Side-chain replacements in a minibinder against an archaeal Mut7-C protein

The target is an archaeal protein containing a Mut7-C RNase domain, and the sequence here may be just one domain of it. Its binding site combines helices, loops and a short stretch of strand. All the complexes below are predicted, and their effects on binding are computed rather than measured.

Target sequence: MKFIADRMLERLARWLRLFGYDTAGIMKQENEDDTLLELAQSEGRILISRDEALIRRAIKKGIKAYQVSSLEIIEQLREIQKEFNIKFEPLMNRCSLCNSPIRKVEPFEMELVRSKDYVYPARLESGTEFWICDKCGQVYWQGKHWENIMETVKKYFQ

Starting minibinder, 72 residues: DFDDEAARELLADMAEVIASGELDDEGALRRLVEKYPDIIKAGDLYHFLTLYAPDDVHDKIRKLYKALRKAQ

Here is the predicted structure of the unmutated complex.
């Protein structure tokens, strides 16, 4: 099950990727709506948007689409879960920023992690495992933010 | 250490700095560093901001985060 989100739903897309769902986004450009529809059709993606007119266009073209009604991230995730009957489990398999697969960093390549200004020294010394996106270079780990995500899932989506 | 409530408060203050056009204002940076010295040092803050920052300010939040790290 693959999604494509309009630019006004980038945060929702980032969360769906965190849960391992292939969720394409789009950069700001001319004819964004036409590009979204083309990619949804050619790649077999479900279009998610808050724009009613775009959703109607998608449906008329035979594209699977869902109009998101809430502005709040937790309620948006509930809408998606209810509509598509999918589970939310945090995974270390997909980049939340660029949607590419991520992989575990091996000990011999730790310079890829040390070079990131957002990875603090204590984390490097703690035996923490890291994951990296080879496309955009984003580094991930299971720190306190990860614990907070797991608590959110337990509270709202079990 | 990383305090979830402090991180949420910092995000709200960062969004206000952006809304006020103060993204490059050194005084605004100093105020944030002074108010949140421990949470800005926490590396986990970066990923928190990535997931919780509103869509209309996400890129500016990341830029502001990097500036806050430098200002310490």

The binder's third helix lies across the site, which includes target R11, R14 and W15 and the stretch from Q138 to H145. Each mutant is compared with the reference, the best design so far, which at first is the starting sequence.

What does R69E do, in the binder's fourth helix, where the arginine only grazes target D117 and Y118? Predicted affinity is much lower, and the model cannot place the mutant reliably. A negative charge near D117 may be unwelcome.

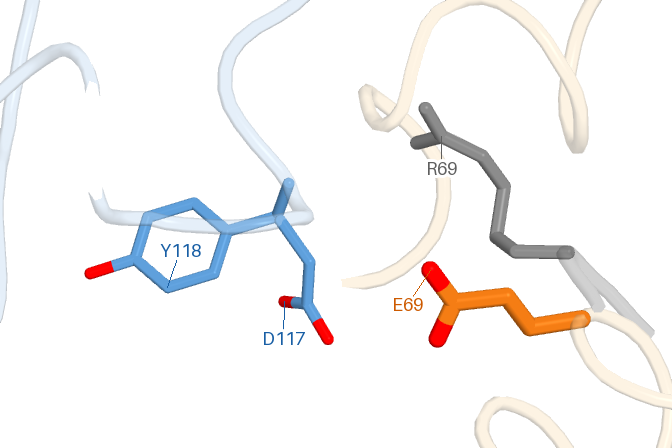
R69E overlaid on the earlier pose near target D117 and Y118, with the old side chain gray, the new one orange and target residues blue. Dashes in these pictures mark polar contacts in a single prediction; the text goes by what most predictions agree on, which may be fewer bonds.

How does P54D fare at a loop proline that brushes target R11? Computed binding drops sharply, leaving no dependable pose. So faint a contact explains little, but proline may stiffen the turn after the third helix.

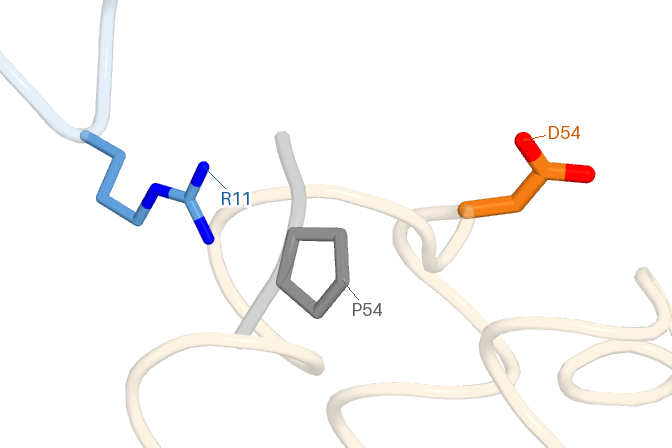
P54D overlaid on the earlier pose, beside target R11.

What about D55S, next door? This aspartate forms a salt bridge with target R14, rests against E10 and R11, and hydrogen-bonds to their backbone. The mutant is less likely to bind, by the model, and its placement is uncertain. Serine is shorter and uncharged, so it probably cannot maintain that network.

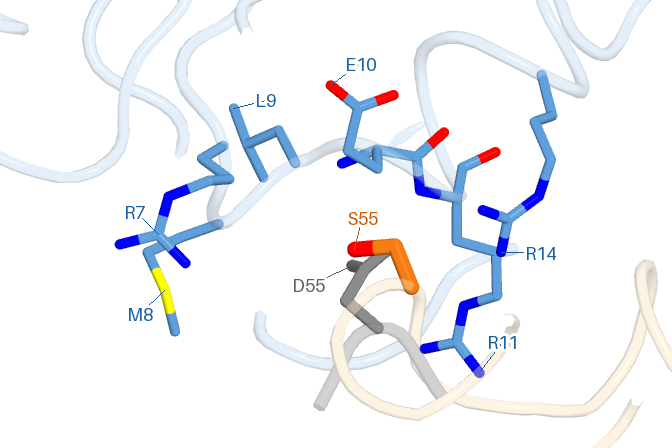
D55S overlaid on the earlier pose, with target R7 through R11 and R14.

What happens with D44V, in the third helix? The aspartate pairs with target R123, hydrogen-bonds to W141 and the K144 backbone, and lies against G143, K144 and H145. The replacement is predicted to be deleterious, with no trustworthy complex. Valine has neither charge nor hydrogen-bonding groups to offer this polar patch.

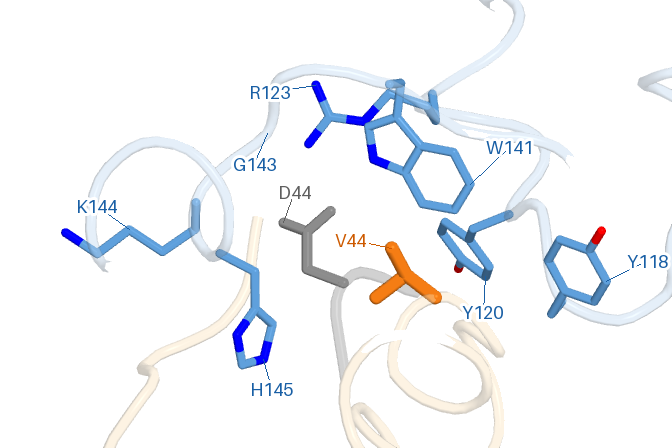
D44V among target R123, W141, K144 and H145.

And D44T, which puts a hydroxyl in place of that same carboxylate? Predicted affinity is lower, and the pose is again unresolved. Together the two mutants suggest that the position needs aspartate's charge or shape.

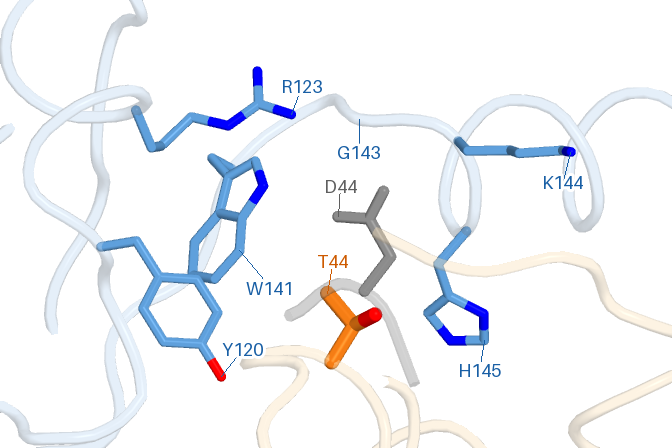
D44T with target R123, W141, K144 and H145.

What follows from F2A, near the binder's N-terminus, where the ring lies against target K144? Computed binding goes down, and no convincing arrangement emerges. Alanine is probably too small to cover the lysine's hydrocarbon stem.

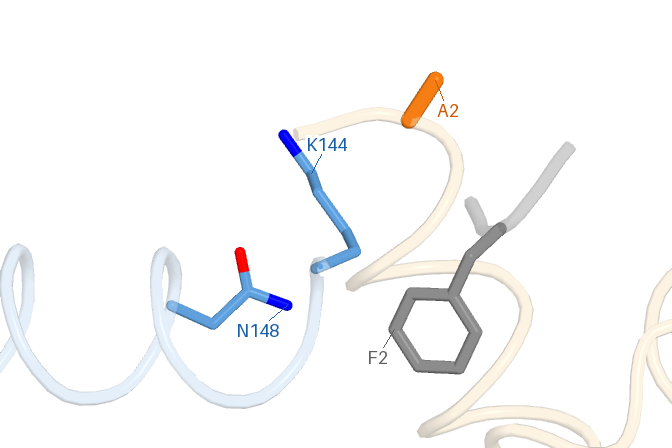
F2A overlaid on the earlier pose, near target K144 and N148.

How does K41T do, in the loop before the third helix, where lysine just reaches target Y120? By the model, the mutant is far less likely to bind and has no settled position. The contacts do not account for this, though a branched threonine could alter the loop's shape.

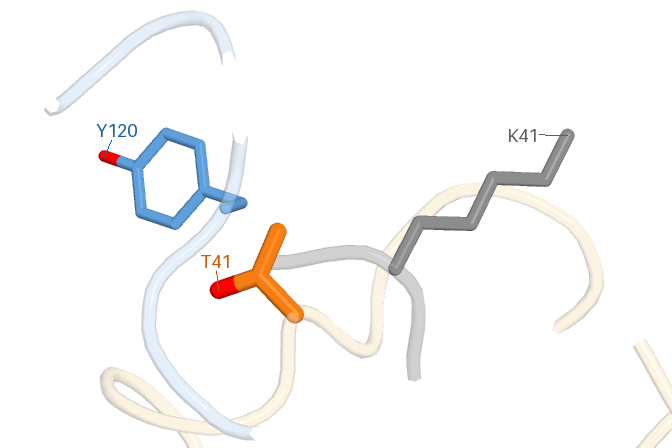
K41T overlaid on the earlier pose, beside target Y120.

What does R69K bring, keeping the positive charge that skirts target D117 and Y118? It is predicted to be strongly deleterious, with the complex left in doubt. Since both lysine and glutamate fare badly, arginine's reach or its flat guanidinium group probably matters beyond charge alone.

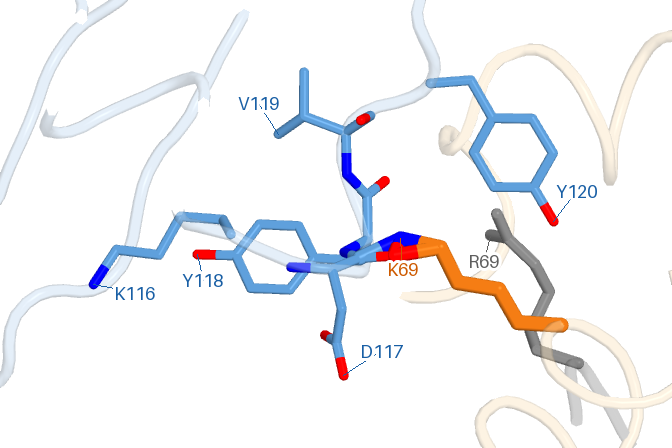
R69K alongside target K116 through Y120.

What is the effect of D4E, in the first helix, where aspartate hydrogen-bonds to target N148? Predicted affinity is much higher, and this mutant becomes the reference. Glutamate leans against N148 instead of hydrogen-bonding to it. Elsewhere, binder R69 gains a hydrogen bond to target Y120, while binder A53 loses its backbone bond to target R14. The longer side chain may let the binder settle differently, and glutamate also favors helices more than aspartate does.

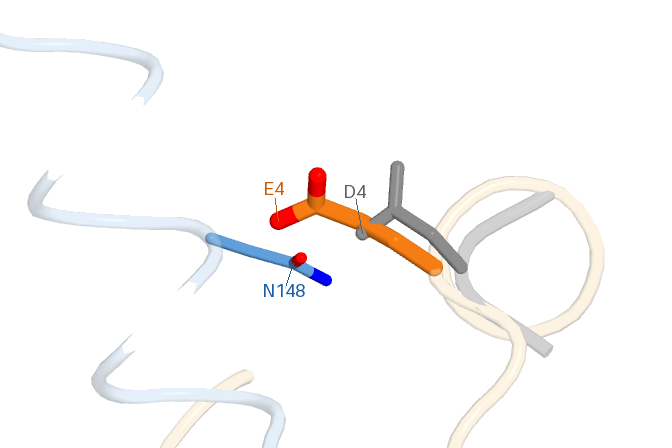
D4E next to target N148.

What comes of Y52F, at the end of the third helix? The tyrosine sits against target W15, and its backbone hydrogen-bonds to R11. Computed binding falls. Phenylalanine keeps both contacts, so the missing hydroxyl seems to contribute in a way they do not reveal.

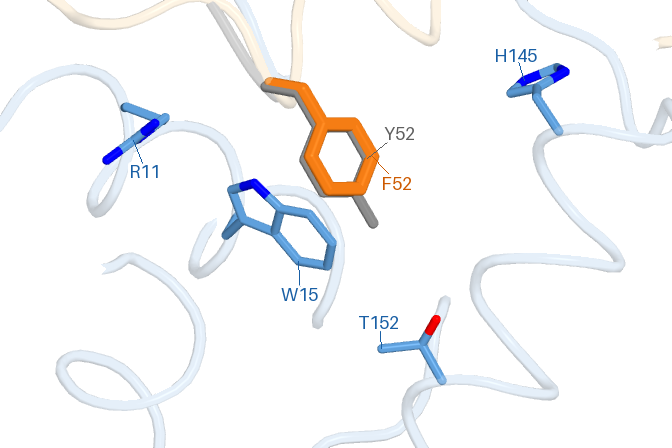
Y52F with target R11, W15, H145 and T152.

How does K41D compare, reversing the charge of the lysine that brushes target Y120? Predicted affinity is far lower. This is despite a new salt bridge from D41 to target R123 and new packing of binder A42 against Y120. The aspartate might disturb the loop or compete with binder D44 for R123, so an added salt bridge is no guarantee of a gain.

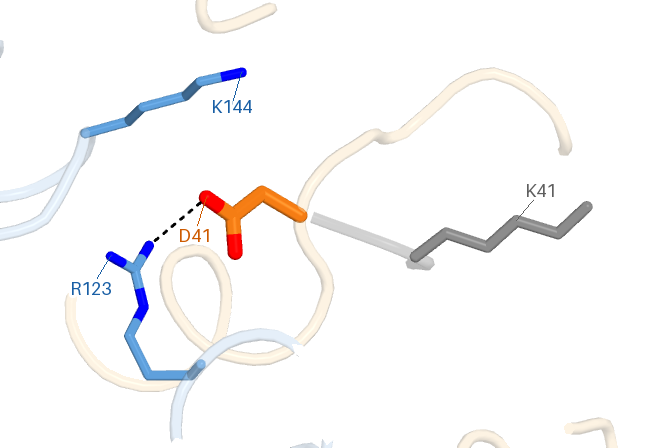
K41D near target R123 and K144, with the old binder overlaid on the new pose.

And K41F, an aromatic ring for the same lysine at the edge of target Y120? The replacement is predicted to be neutral, and the reference keeps lysine. The ring makes equally little contact with Y120. Positive charge therefore seems dispensable, and the position may simply prefer large side chains with ample hydrocarbon to short polar ones.

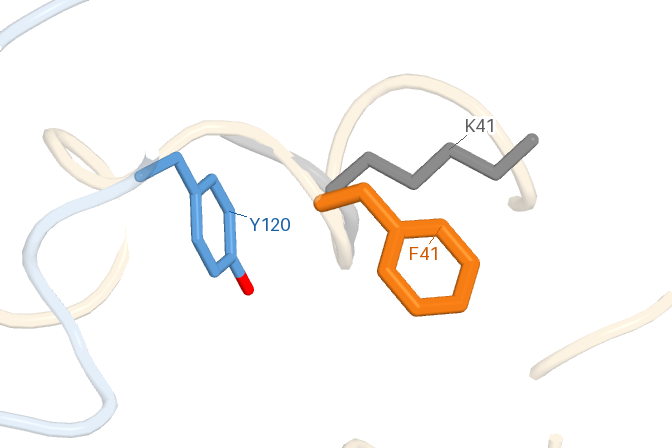
K41F beside target Y120.

What does T50I do in the third helix, where threonine touches target L97 and its backbone hydrogen-bonds to R14? The model finds this mutant less likely to bind. Both contacts persist and binder A53 regains its backbone bond to R14, but binder Y46 loses its hydrogen bond to target Q138. The extra bulk may nudge the helix, or the hydroxyl may be missed.

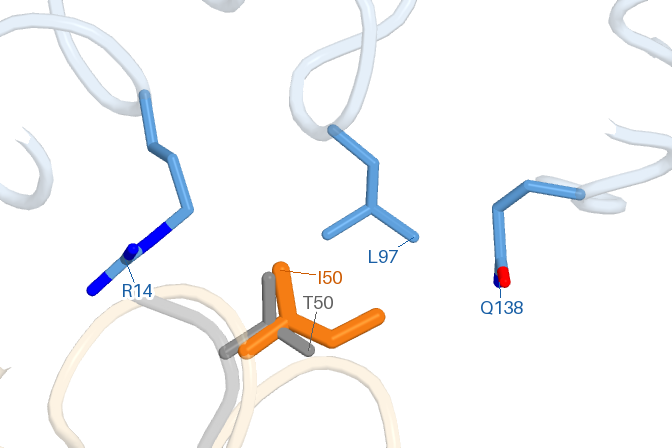
T50I with target R14, L97 and Q138.

What about A42G, which removes a loop methyl group in faint contact with target Y120? Computed binding goes up, and the new reference carries both D4E and A42G. Glycine's contact with Y120 is just as faint. The benefit may come from backbone freedom, since glycine can adopt angles that strain alanine.

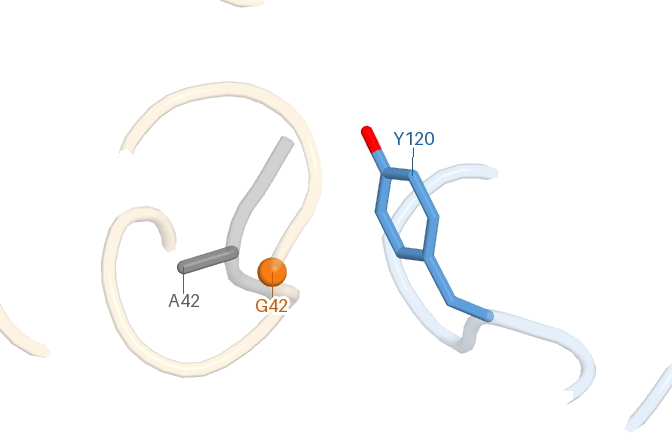
A42G near target Y120.

How does T50W fare, at the threonine that meets target L97 and the R14 side of the site? It is predicted to be highly deleterious. Tryptophan keeps the backbone hydrogen bond and packs against R14 as well as L97. With isoleucine's milder loss, this suggests a spot with little room, where added contact does not repay added bulk.

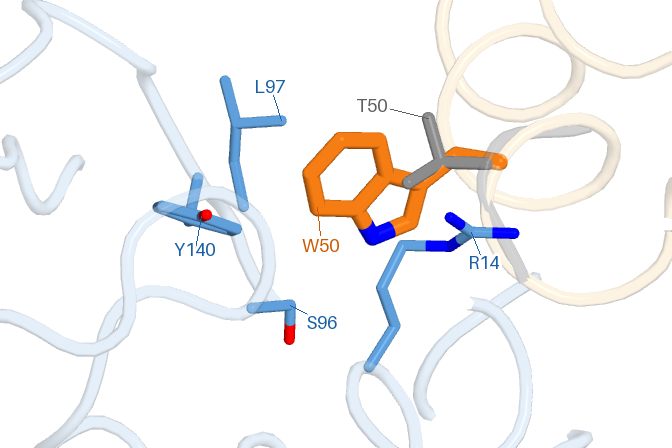
T50W among target R14, S96, L97 and Y140.

What results from H58F, in the fourth helix, where histidine lies against target R14? Predicted affinity is higher, and the replacement joins the reference. Phenylalanine meets the same arginine, and its larger, nonpolar ring may offer a better surface for packing or a cation–π interaction.

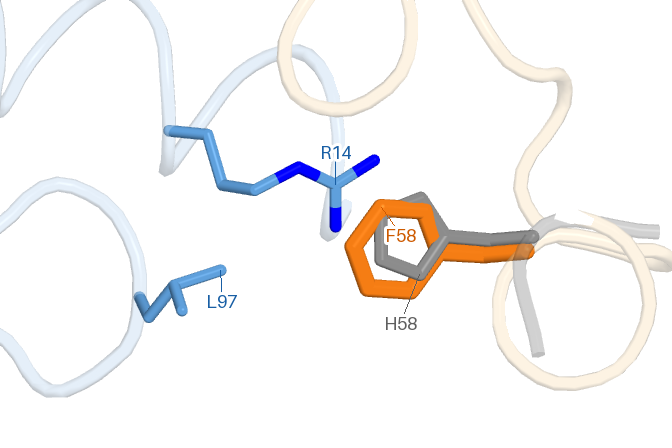
H58F with target R14 and L97.

What does I40L change, at a loop residue whose backbone hydrogen-bonds to target Y120? Computed binding holds about steady, and isoleucine stays. The hydrogen bond survives, as expected of a backbone contact, while binder R69 loses its packing against target D117 at no evident cost.

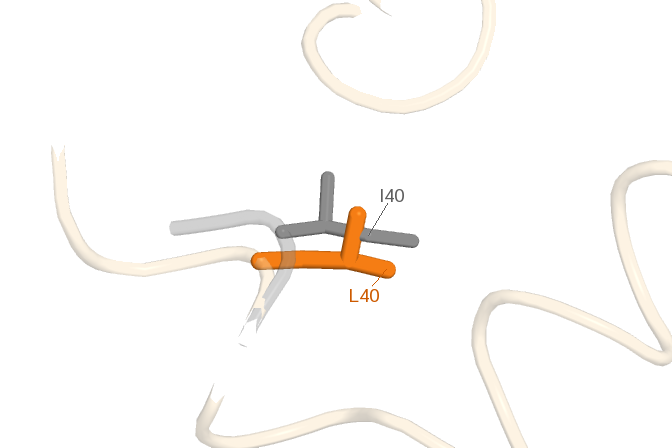
I40L, with no target residue close enough to be drawn.

The best design overall carries D4E, A42G and H58F. Its modelled interface is confident, and its predicted affinity is much higher than that of the starting design.

Final sequence: DFDEEAARELLADMAEVIASGELDDEGALRRLVEKYPDIIKGGDLYHFLTLYAPDDVFDKIRKLYKALRKAQ

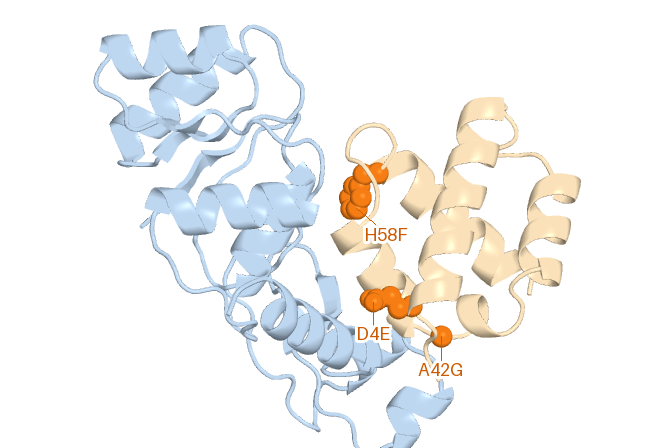
The final complex, with the target pale blue, the binder pale orange and the side chains that differ from the start as orange spheres.

Against this target, the predictions favor an interface carried by the third helix, with an aspartate at each end: binder D44 facing target R123, W141 and H145, and binder D55 facing R14 and the backbone of E10 and R11. Between them, they favor a small threonine at 50 and tyrosine at 52. Binder Y46, H47 and L51 also make extensive contacts, with the target's strand and its W15, L18 and I149 patch, though no mutant tests them.

Around this core, the model prefers phenylalanine at binder positions 2 and 58, against target K144 and R14, glutamate at 4 beside N148, and arginine at 69 for D117 and Y120. In the loops it favors glycine at 42 and proline at 54, and accepts isoleucine or leucine at 40 and lysine or phenylalanine at 41. It counts against neutralizing either aspartate, enlarging position 50, putting short polar residues at 41, and assuming that a lightly touching residue is free to change.